# Shaping a nanobody against the HigB toxin

The target is HigB, the mRNA-degrading endonuclease of the HigAB toxin-antitoxin module of Pseudomonas.

Target sequence: MHLLGRDKLGPLKGRDKGLDKWIVSWVSEVIHASWNDSADLLAQFPKAQQIASGIFRFCVVTGNYMIEVRVAFPQRVALITTLITIEESNGH

The site spans strand residues within Q49–E68 and T82–I86, the adjoining loop at E87, and helical P11 and L12. The binder is a 125-residue nanobody, numbered sequentially rather than by an antibody scheme.

Starting design: QVQLQESGGGTVQPGGSLKLSCSAAPELLIGIESMGWFRQAPGQEREFVAGIYWSGGVTYYADSVKGRFTISRDNAMNAVYLQMNSVKAEDTAVYYCAALKAKAGPPVIRLKRYWGQGTQVTVSS

Modelled complex:
């Protein structure tokens, strides 16, 4: 896939060595992927969530981060649109 | 102050059905992103079961429950439901309602997760 918007990964870089390694691996996997449809994407990334047509959220290694990506399968484009952080509430 | 409260847990036979409910405090729904269900069996990590995005109502499921469980919502009751059909012994767990609420904070979207206290589901012959 043509991966665009990699600059949006900036806030994740340099925080943790395991996270940096995961980002390098994930970027490589996406660039070398040839997804024809959402089934191909979800087969490669079974923990990814399709939240709308052509919009996917990838779980980062820690589970406290997600990467939101817009995918145009015919054009073989994957655009990183947003980073998502999740924090726990003390509402228990 | 309880923000999420589960109900509907109990004992059910294999192949049976059960419906779980989660009530949300009205203030929690302001800025709500999604609601969903997680479960935790003894000695296991808490795992995702089902979720529903509040905008547009898109549903998503763990592979282990697809075709058997259905998540739904009722805006009038400020509630989400988990309809559990064709239950298996492996579905035995404490089921937790969860909510994701958006916080302001570009360039990174920040979500805050809230948990209910849990409801026990036991599948036994």

Every structure and effect described here comes from prediction, and no binding has been measured. All swaps are in the binder, and each variant is compared with the current lead, initially the starting design.

## 1. K to P at position 112

K112 lies in CDR3 and has no assignable contacts, since the starting design lacks a reliable placement on HigB. The variant ranks lower. It too is unplaced, so contacts cannot explain the difference.

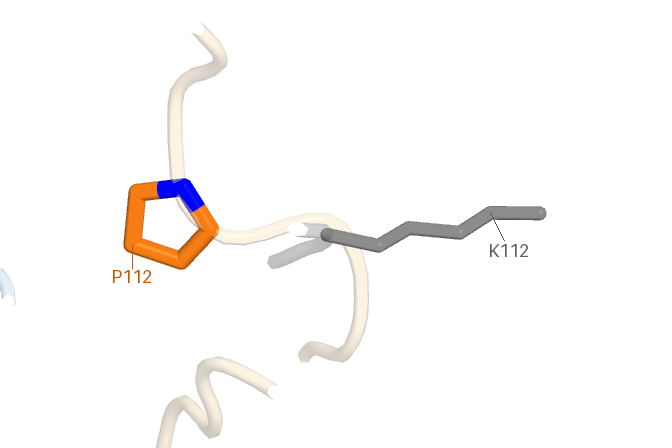
K to P at position 112, with the old binder overlaid on the new pose and no target residue near enough to draw; close-ups show old side chains gray, new ones orange and target residues blue. Only one of the repeated predictions is pictured each time, with dashes for its possible hydrogen bonds; the text goes by what most predictions agree on, which may be fewer bonds.

## 2. V to I at position 108 and K to P at position 112

The proline returns alongside a slightly larger branched residue in CDR3, where neither original has known partners. This pair is predicted to bind worse. No dependable pose emerges to suggest why.

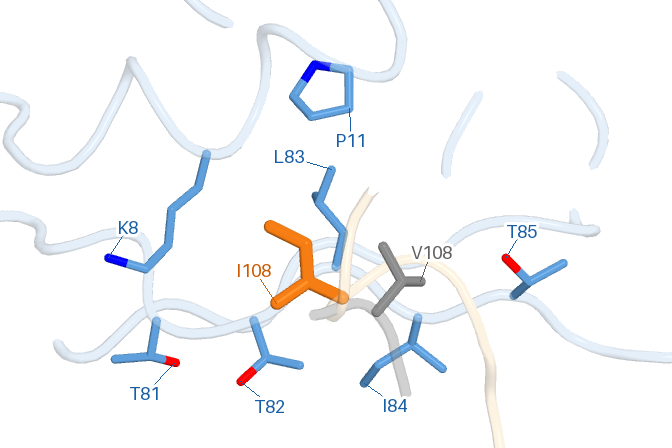
V to I at position 108, near target P11, L83 and T85.

## 3. E to S at position 33

This swap removes a negative charge from CDR1, whose contacts are still undefined. It is expected to reduce affinity. The pose remains uncertain, though the lost charge may matter.

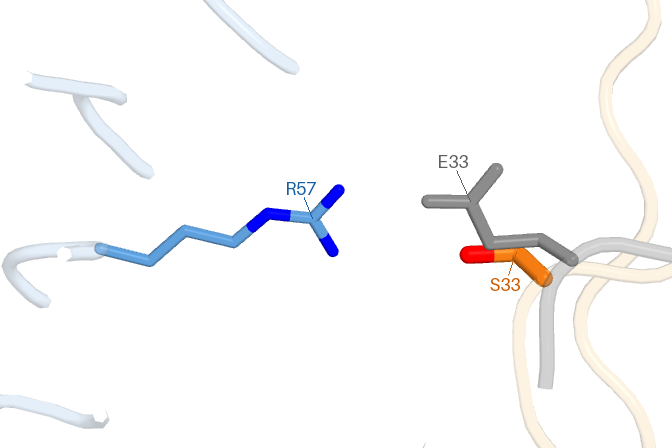
E to S at position 33, with target R57.

## 4. V to M at position 108 and I to L at position 109

Two adjacent CDR3 residues without established contacts lose their beta-branching. The variant ranks higher and becomes the current lead.

A credible pose now appears. M108 rests against target P11, L83 and T85, while L109 packs against target I84 and forms backbone hydrogen bonds with L83 and T85. CDR3 appears to pair with the target strand, with nonpolar side chains on both faces. The credit cannot be divided between the swaps.

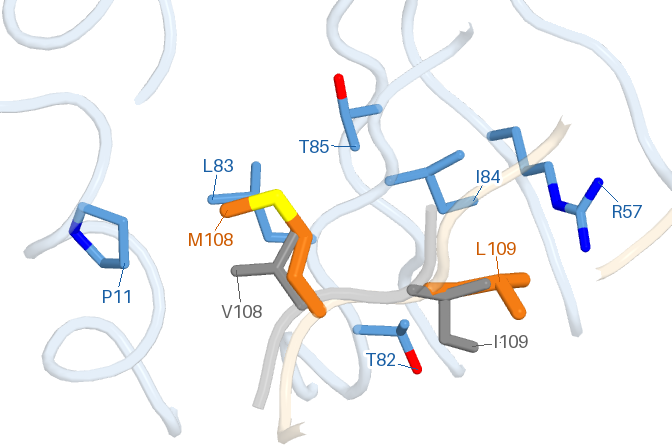
V to M at position 108 and I to L at position 109, beside target P11 and T82–T85.

## 5. L to P at position 109 and K to H at position 112

In the current lead, L109 pairs with the target strand and K112 touches target S89. The variant is expected to be a much weaker binder. Its placement becomes unreliable, plausibly because proline lacks the amide hydrogen used in strand pairing, although histidine may contribute.

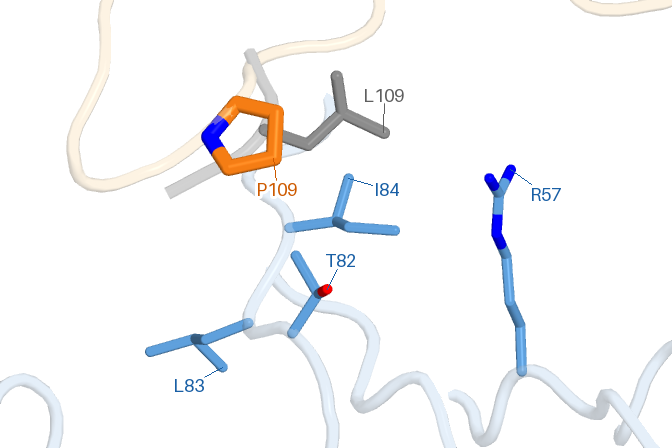
L to P at position 109, beside target T82, L83 and I84.

## 6. M to I at position 108 and K to P at position 112

M108 contacts target P11, L83 and T85, and K112 contacts target S89. Replacing both is predicted to weaken binding sharply. No convincing pose survives. Isoleucine may lack methionine's reach, but the proline, already unfavorable alone, could also be responsible.

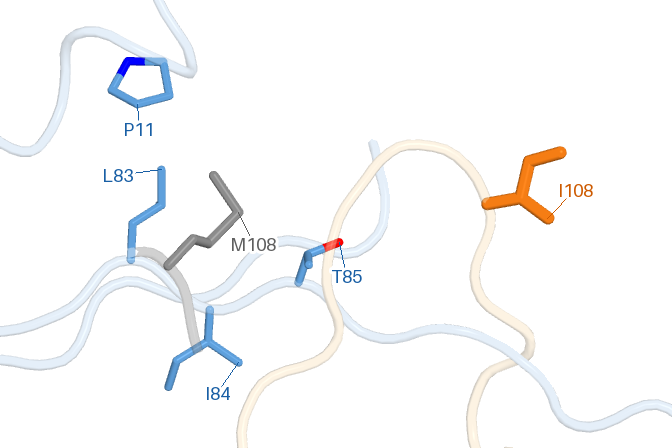
M to I at position 108, overlaid on the earlier design's pose near target P11, L83 and T85.

## 7. L to F at position 100 and L to F at position 109

In CDR3, L100 only grazes target I86, whereas L109 lies against target I84 and bonds to the strand's backbone. The double swap ranks lower. The binder loses its defined position, perhaps because one or both rings crowd the interface.

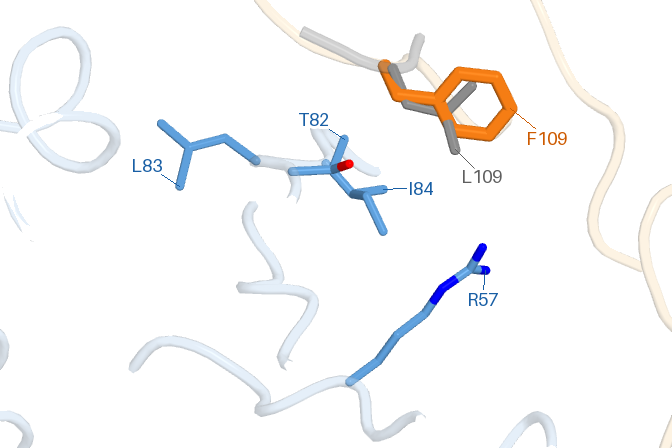
L to F at position 109, with target R57 and T82–I84.

## 8. E to D at position 33

E33 forms a salt bridge with target R57, and this swap shortens it by one carbon. The change is expected to enhance affinity and is carried forward.

D33 keeps the bridge. Elsewhere, binder M108 gains target Y65, and binder Y60 leaves target Q49. The shorter acid may let the nanobody settle slightly differently.

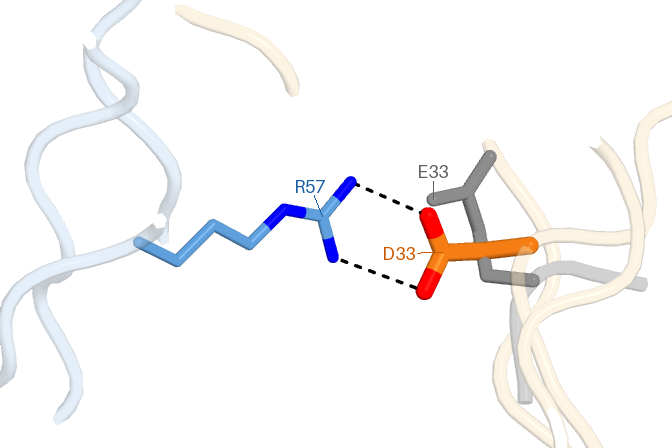
E to D at position 33, opposite target R57.

## 9. Y to V at position 53 and L to E at position 111

Y53 in CDR2 hydrogen-bonds to target Q49 and packs against Q49 and I51. L111 in CDR3 covers target I84 and makes backbone bonds with T85 and E87. The variant is predicted to bind far worse.

It cannot be placed with confidence. Losing the tyrosine and putting a charge against nonpolar I84 are both plausible causes.

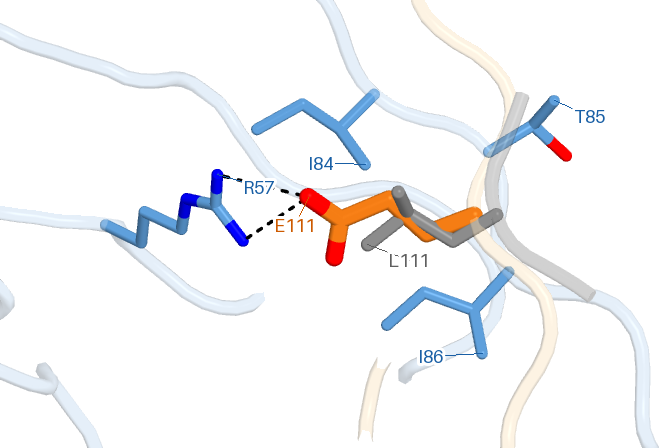
L to E at position 111, near target R57, I84 and I86.

## 10. S to R at position 55

S55 in CDR2 has no persistent partner on HigB. With arginine here, the variant is expected to be a stronger binder and takes over as the current lead. Binder R55 forms a salt bridge with target E68, which its long, positive side chain can presumably reach where serine cannot.

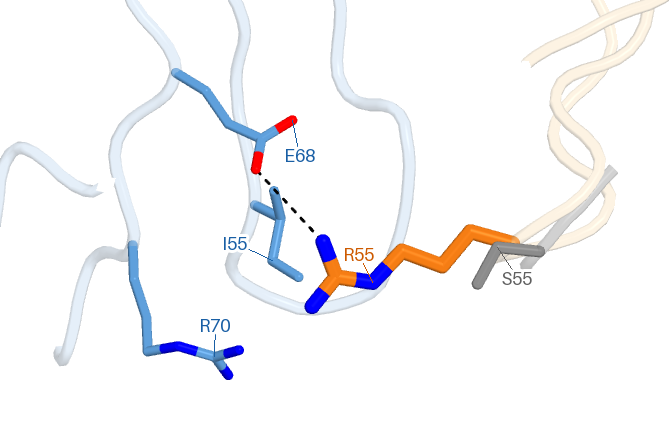
S to R at position 55, with target I55, E68 and R70.

## 11. V to I at position 58

V58 in CDR2 sits against target Q50 and I51. Isoleucine leaves the ranking essentially unchanged, and valine stays. I58 adds target A52, while binder L111 loses target I86, so the gain and loss may cancel.

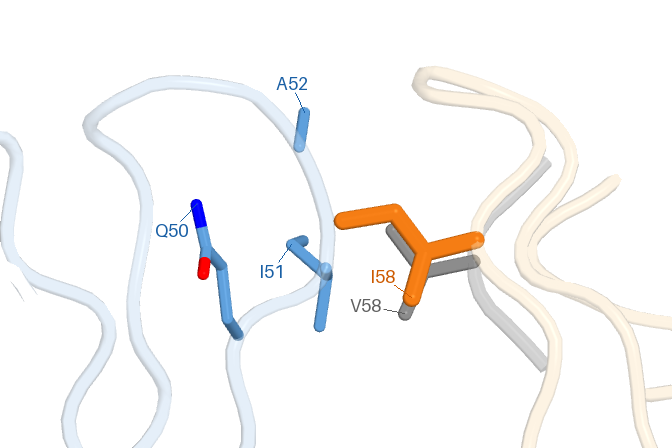
V to I at position 58, beside target Q50, I51 and A52.

## 12. Y to W at position 53 and L to N at position 109

Y53 engages target Q49 and I51. L109 packs against target T82 and I84 and bonds to the backbone of L83 and T85. Together the swaps are expected to reduce affinity greatly.

W53 preserves tyrosine's contacts and adds target R57, but N109 retains only the T85 backbone bond, and binder M108 loses target T85. New contacts from binder Y114 and W115 to target S89 and E88 do not compensate. Disturbed strand pairing is the likelier cause, though neither swap is isolated.

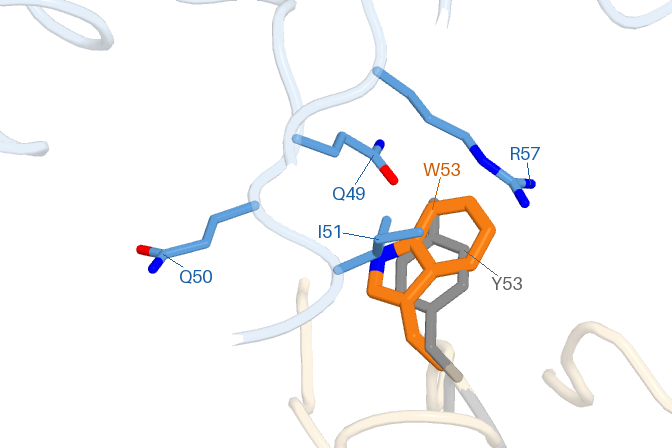
Y to W at position 53, near target Q49, I51 and R57.

## 13. I to L at position 32 and R to Y at position 113

I32 in CDR1 makes no lasting contact, while R113 in CDR3 has a backbone hydrogen bond to target S89. The pair is predicted to strengthen binding, and both swaps enter the current lead.

Y113 lies against target I86, which binder L111 no longer touches, and L32 remains without a partner. A ring covering this nonpolar residue could explain the gain, but an indirect effect of L32 cannot be excluded.

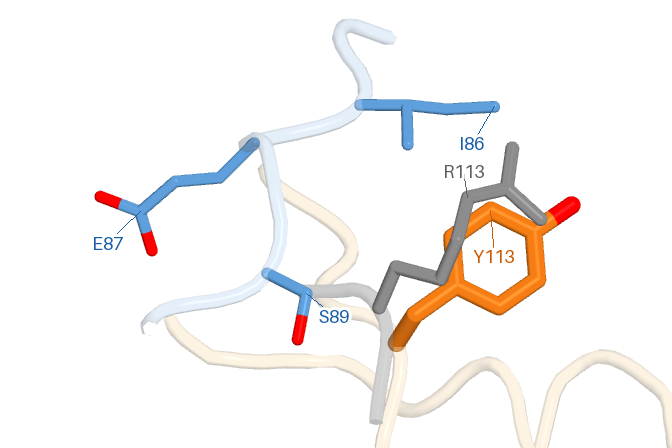
R to Y at position 113, with target I86, E87 and S89.

## 14. L to V at position 109 and R to K at position 110

L109 packs against target T82 and I84, and its neighbor R110 against target T85. Predicted binding is about the same, so neither swap is kept.

V109 loses I84 but holds T82 and both backbone bonds, while K110 touches T85 and adds target E87. A smaller aliphatic residue seems tolerable at 109, at least beside lysine.

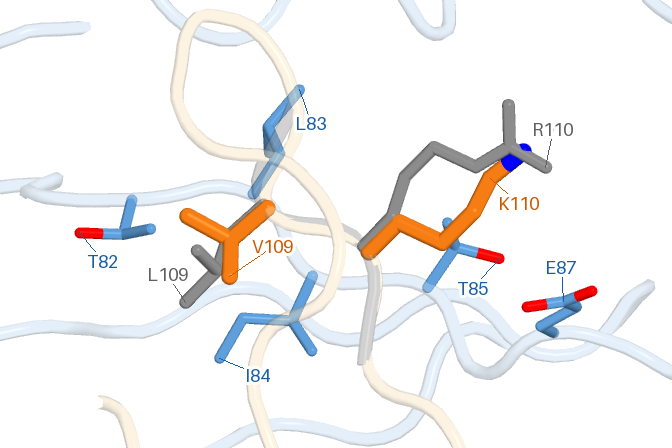
L to V at position 109 and R to K at position 110, along target T82–T85 and E87.

## 15. L to V at position 111

L111 covers target I84 and pairs with the backbone of T85 and E87. Valine ranks lower.

V111 keeps these contacts and adds target I86, and binder R110 now touches target E87. However, binder K103 loses its salt bridge with E87, which may outweigh the added packing.

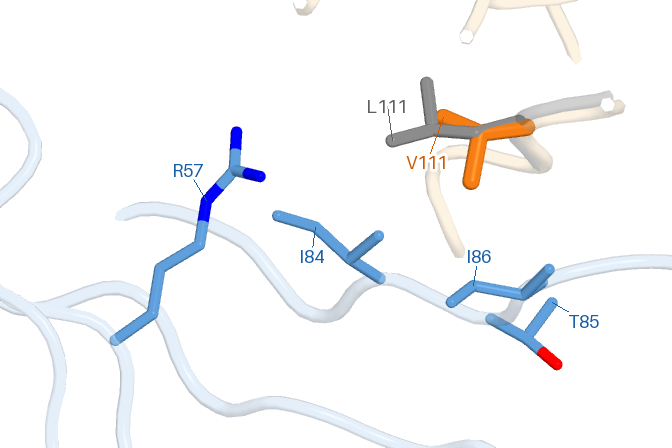
L to V at position 111, near target I84, T85 and I86.

## 16. Y to E at position 53 and P to Q at position 107

Y53 hydrogen-bonds to target Q49 and rests on I51, while P107 in CDR3 just brushes target P11. A much weaker binder is predicted. The pose becomes uncertain, possibly because glutamate covers I51 poorly or because CDR3 loses proline's rigidity.

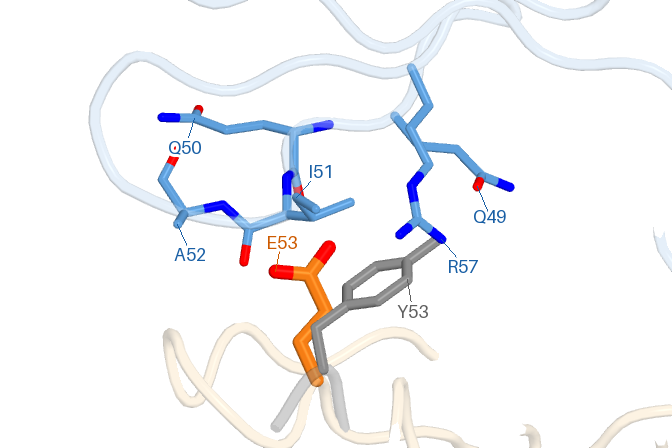
Y to E at position 53, overlaid on the earlier design's pose near target Q49, I51 and R57.

## 17. M to Y at position 108

M108 lies against target Y65, L83 and T85. Tyrosine is predicted to bind worse. It keeps L83 and T85 but loses Y65, suggesting that a flexible chain fits here better than a rigid ring.

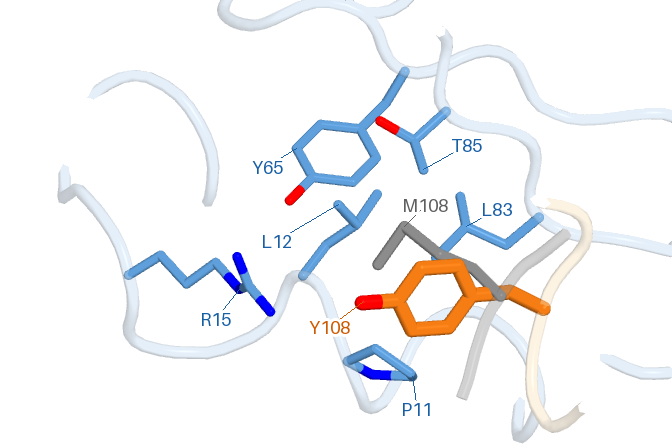
M to Y at position 108, among target P11, Y65, L83 and T85.

## 18. G to N at position 31 and K to P at position 112

G31 in CDR1 has no regular partner, and K112 only skims target E87. The variant ranks far lower and has no trustworthy pose. Such sparse contacts cannot explain this, but either swap could restrict the shape of its loop.

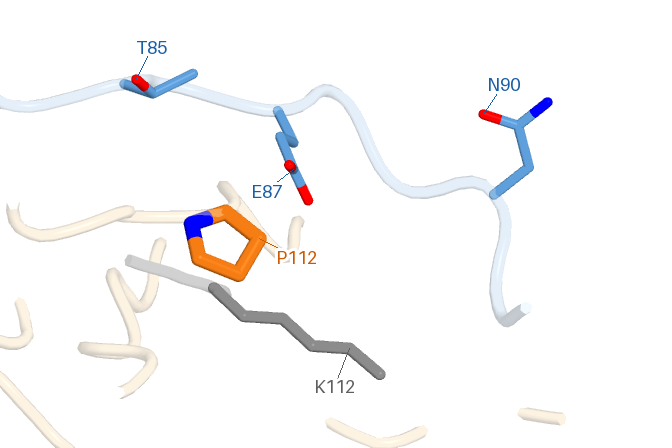
K to P at position 112, near target T85, E87 and N90.

## 19. L to Q at position 109 and Y to F at position 113

L109 packs against target T82 and I84, and Y113 against target I86. These swaps are expected to weaken binding.

F113 retains I86 and adds target S89. Q109 keeps both backbone bonds but loses the packing, which points to the polar side chain as the cause without proving it.

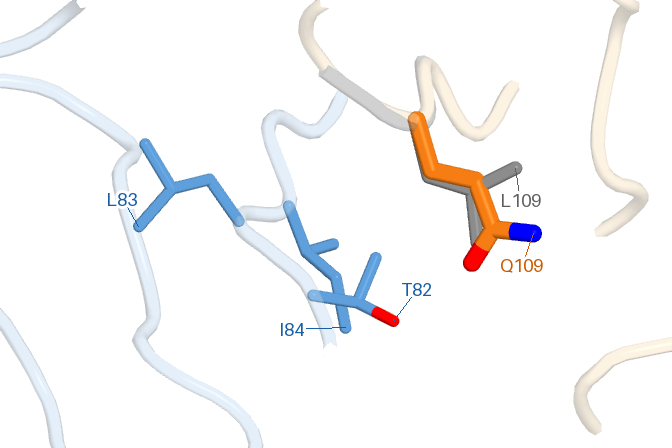
L to Q at position 109, beside target T82, L83 and I84.

## The resulting design and what HigB favors

Variant 13 is the best design overall. It ranks far above the start, and its predicted interface is moderately confident. It carries L32, D33, R55, M108, L109 and Y113.

Final design: QVQLQESGGGTVQPGGSLKLSCSAAPELLIGLDSMGWFRQAPGQEREFVAGIYWRGGVTYYADSVKGRFTISRDNAMNAVYLQMNSVKAEDTAVYYCAALKAKAGPPMLRLKYYWGQGTQVTVSS

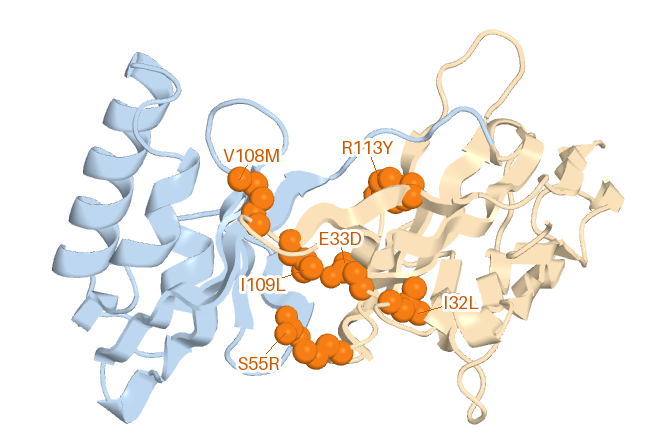
The final complex, with the target pale blue, the binder pale orange and side chains that differ from the start as orange spheres.

The predictions favor a CDR3 that pairs with target L83, T85 and E87 through the backbone of binder positions 109 and 111. They prefer flexible methionine at 108, against target Y65, L83 and T85, and leucines at 109 and 111 over target I84, with valine apparently tolerated at 109. Binder Y113 and L100 cover target I86.

Around this core, the modelled interface favors a short acid at binder position 33 for target R57, arginine at 55 for target E68, and lysine at 103 for target E87. Binder Y53 meets target Q49 and I51, and either valine or isoleucine serves at 58.

The predictions argue against proline at 112, tyrosine at 108, valine at 111 and serine at 33. Variants that replace Y53, or put proline, phenylalanine or a polar residue at 109, also rank lower, although each carries a second swap that may share the blame.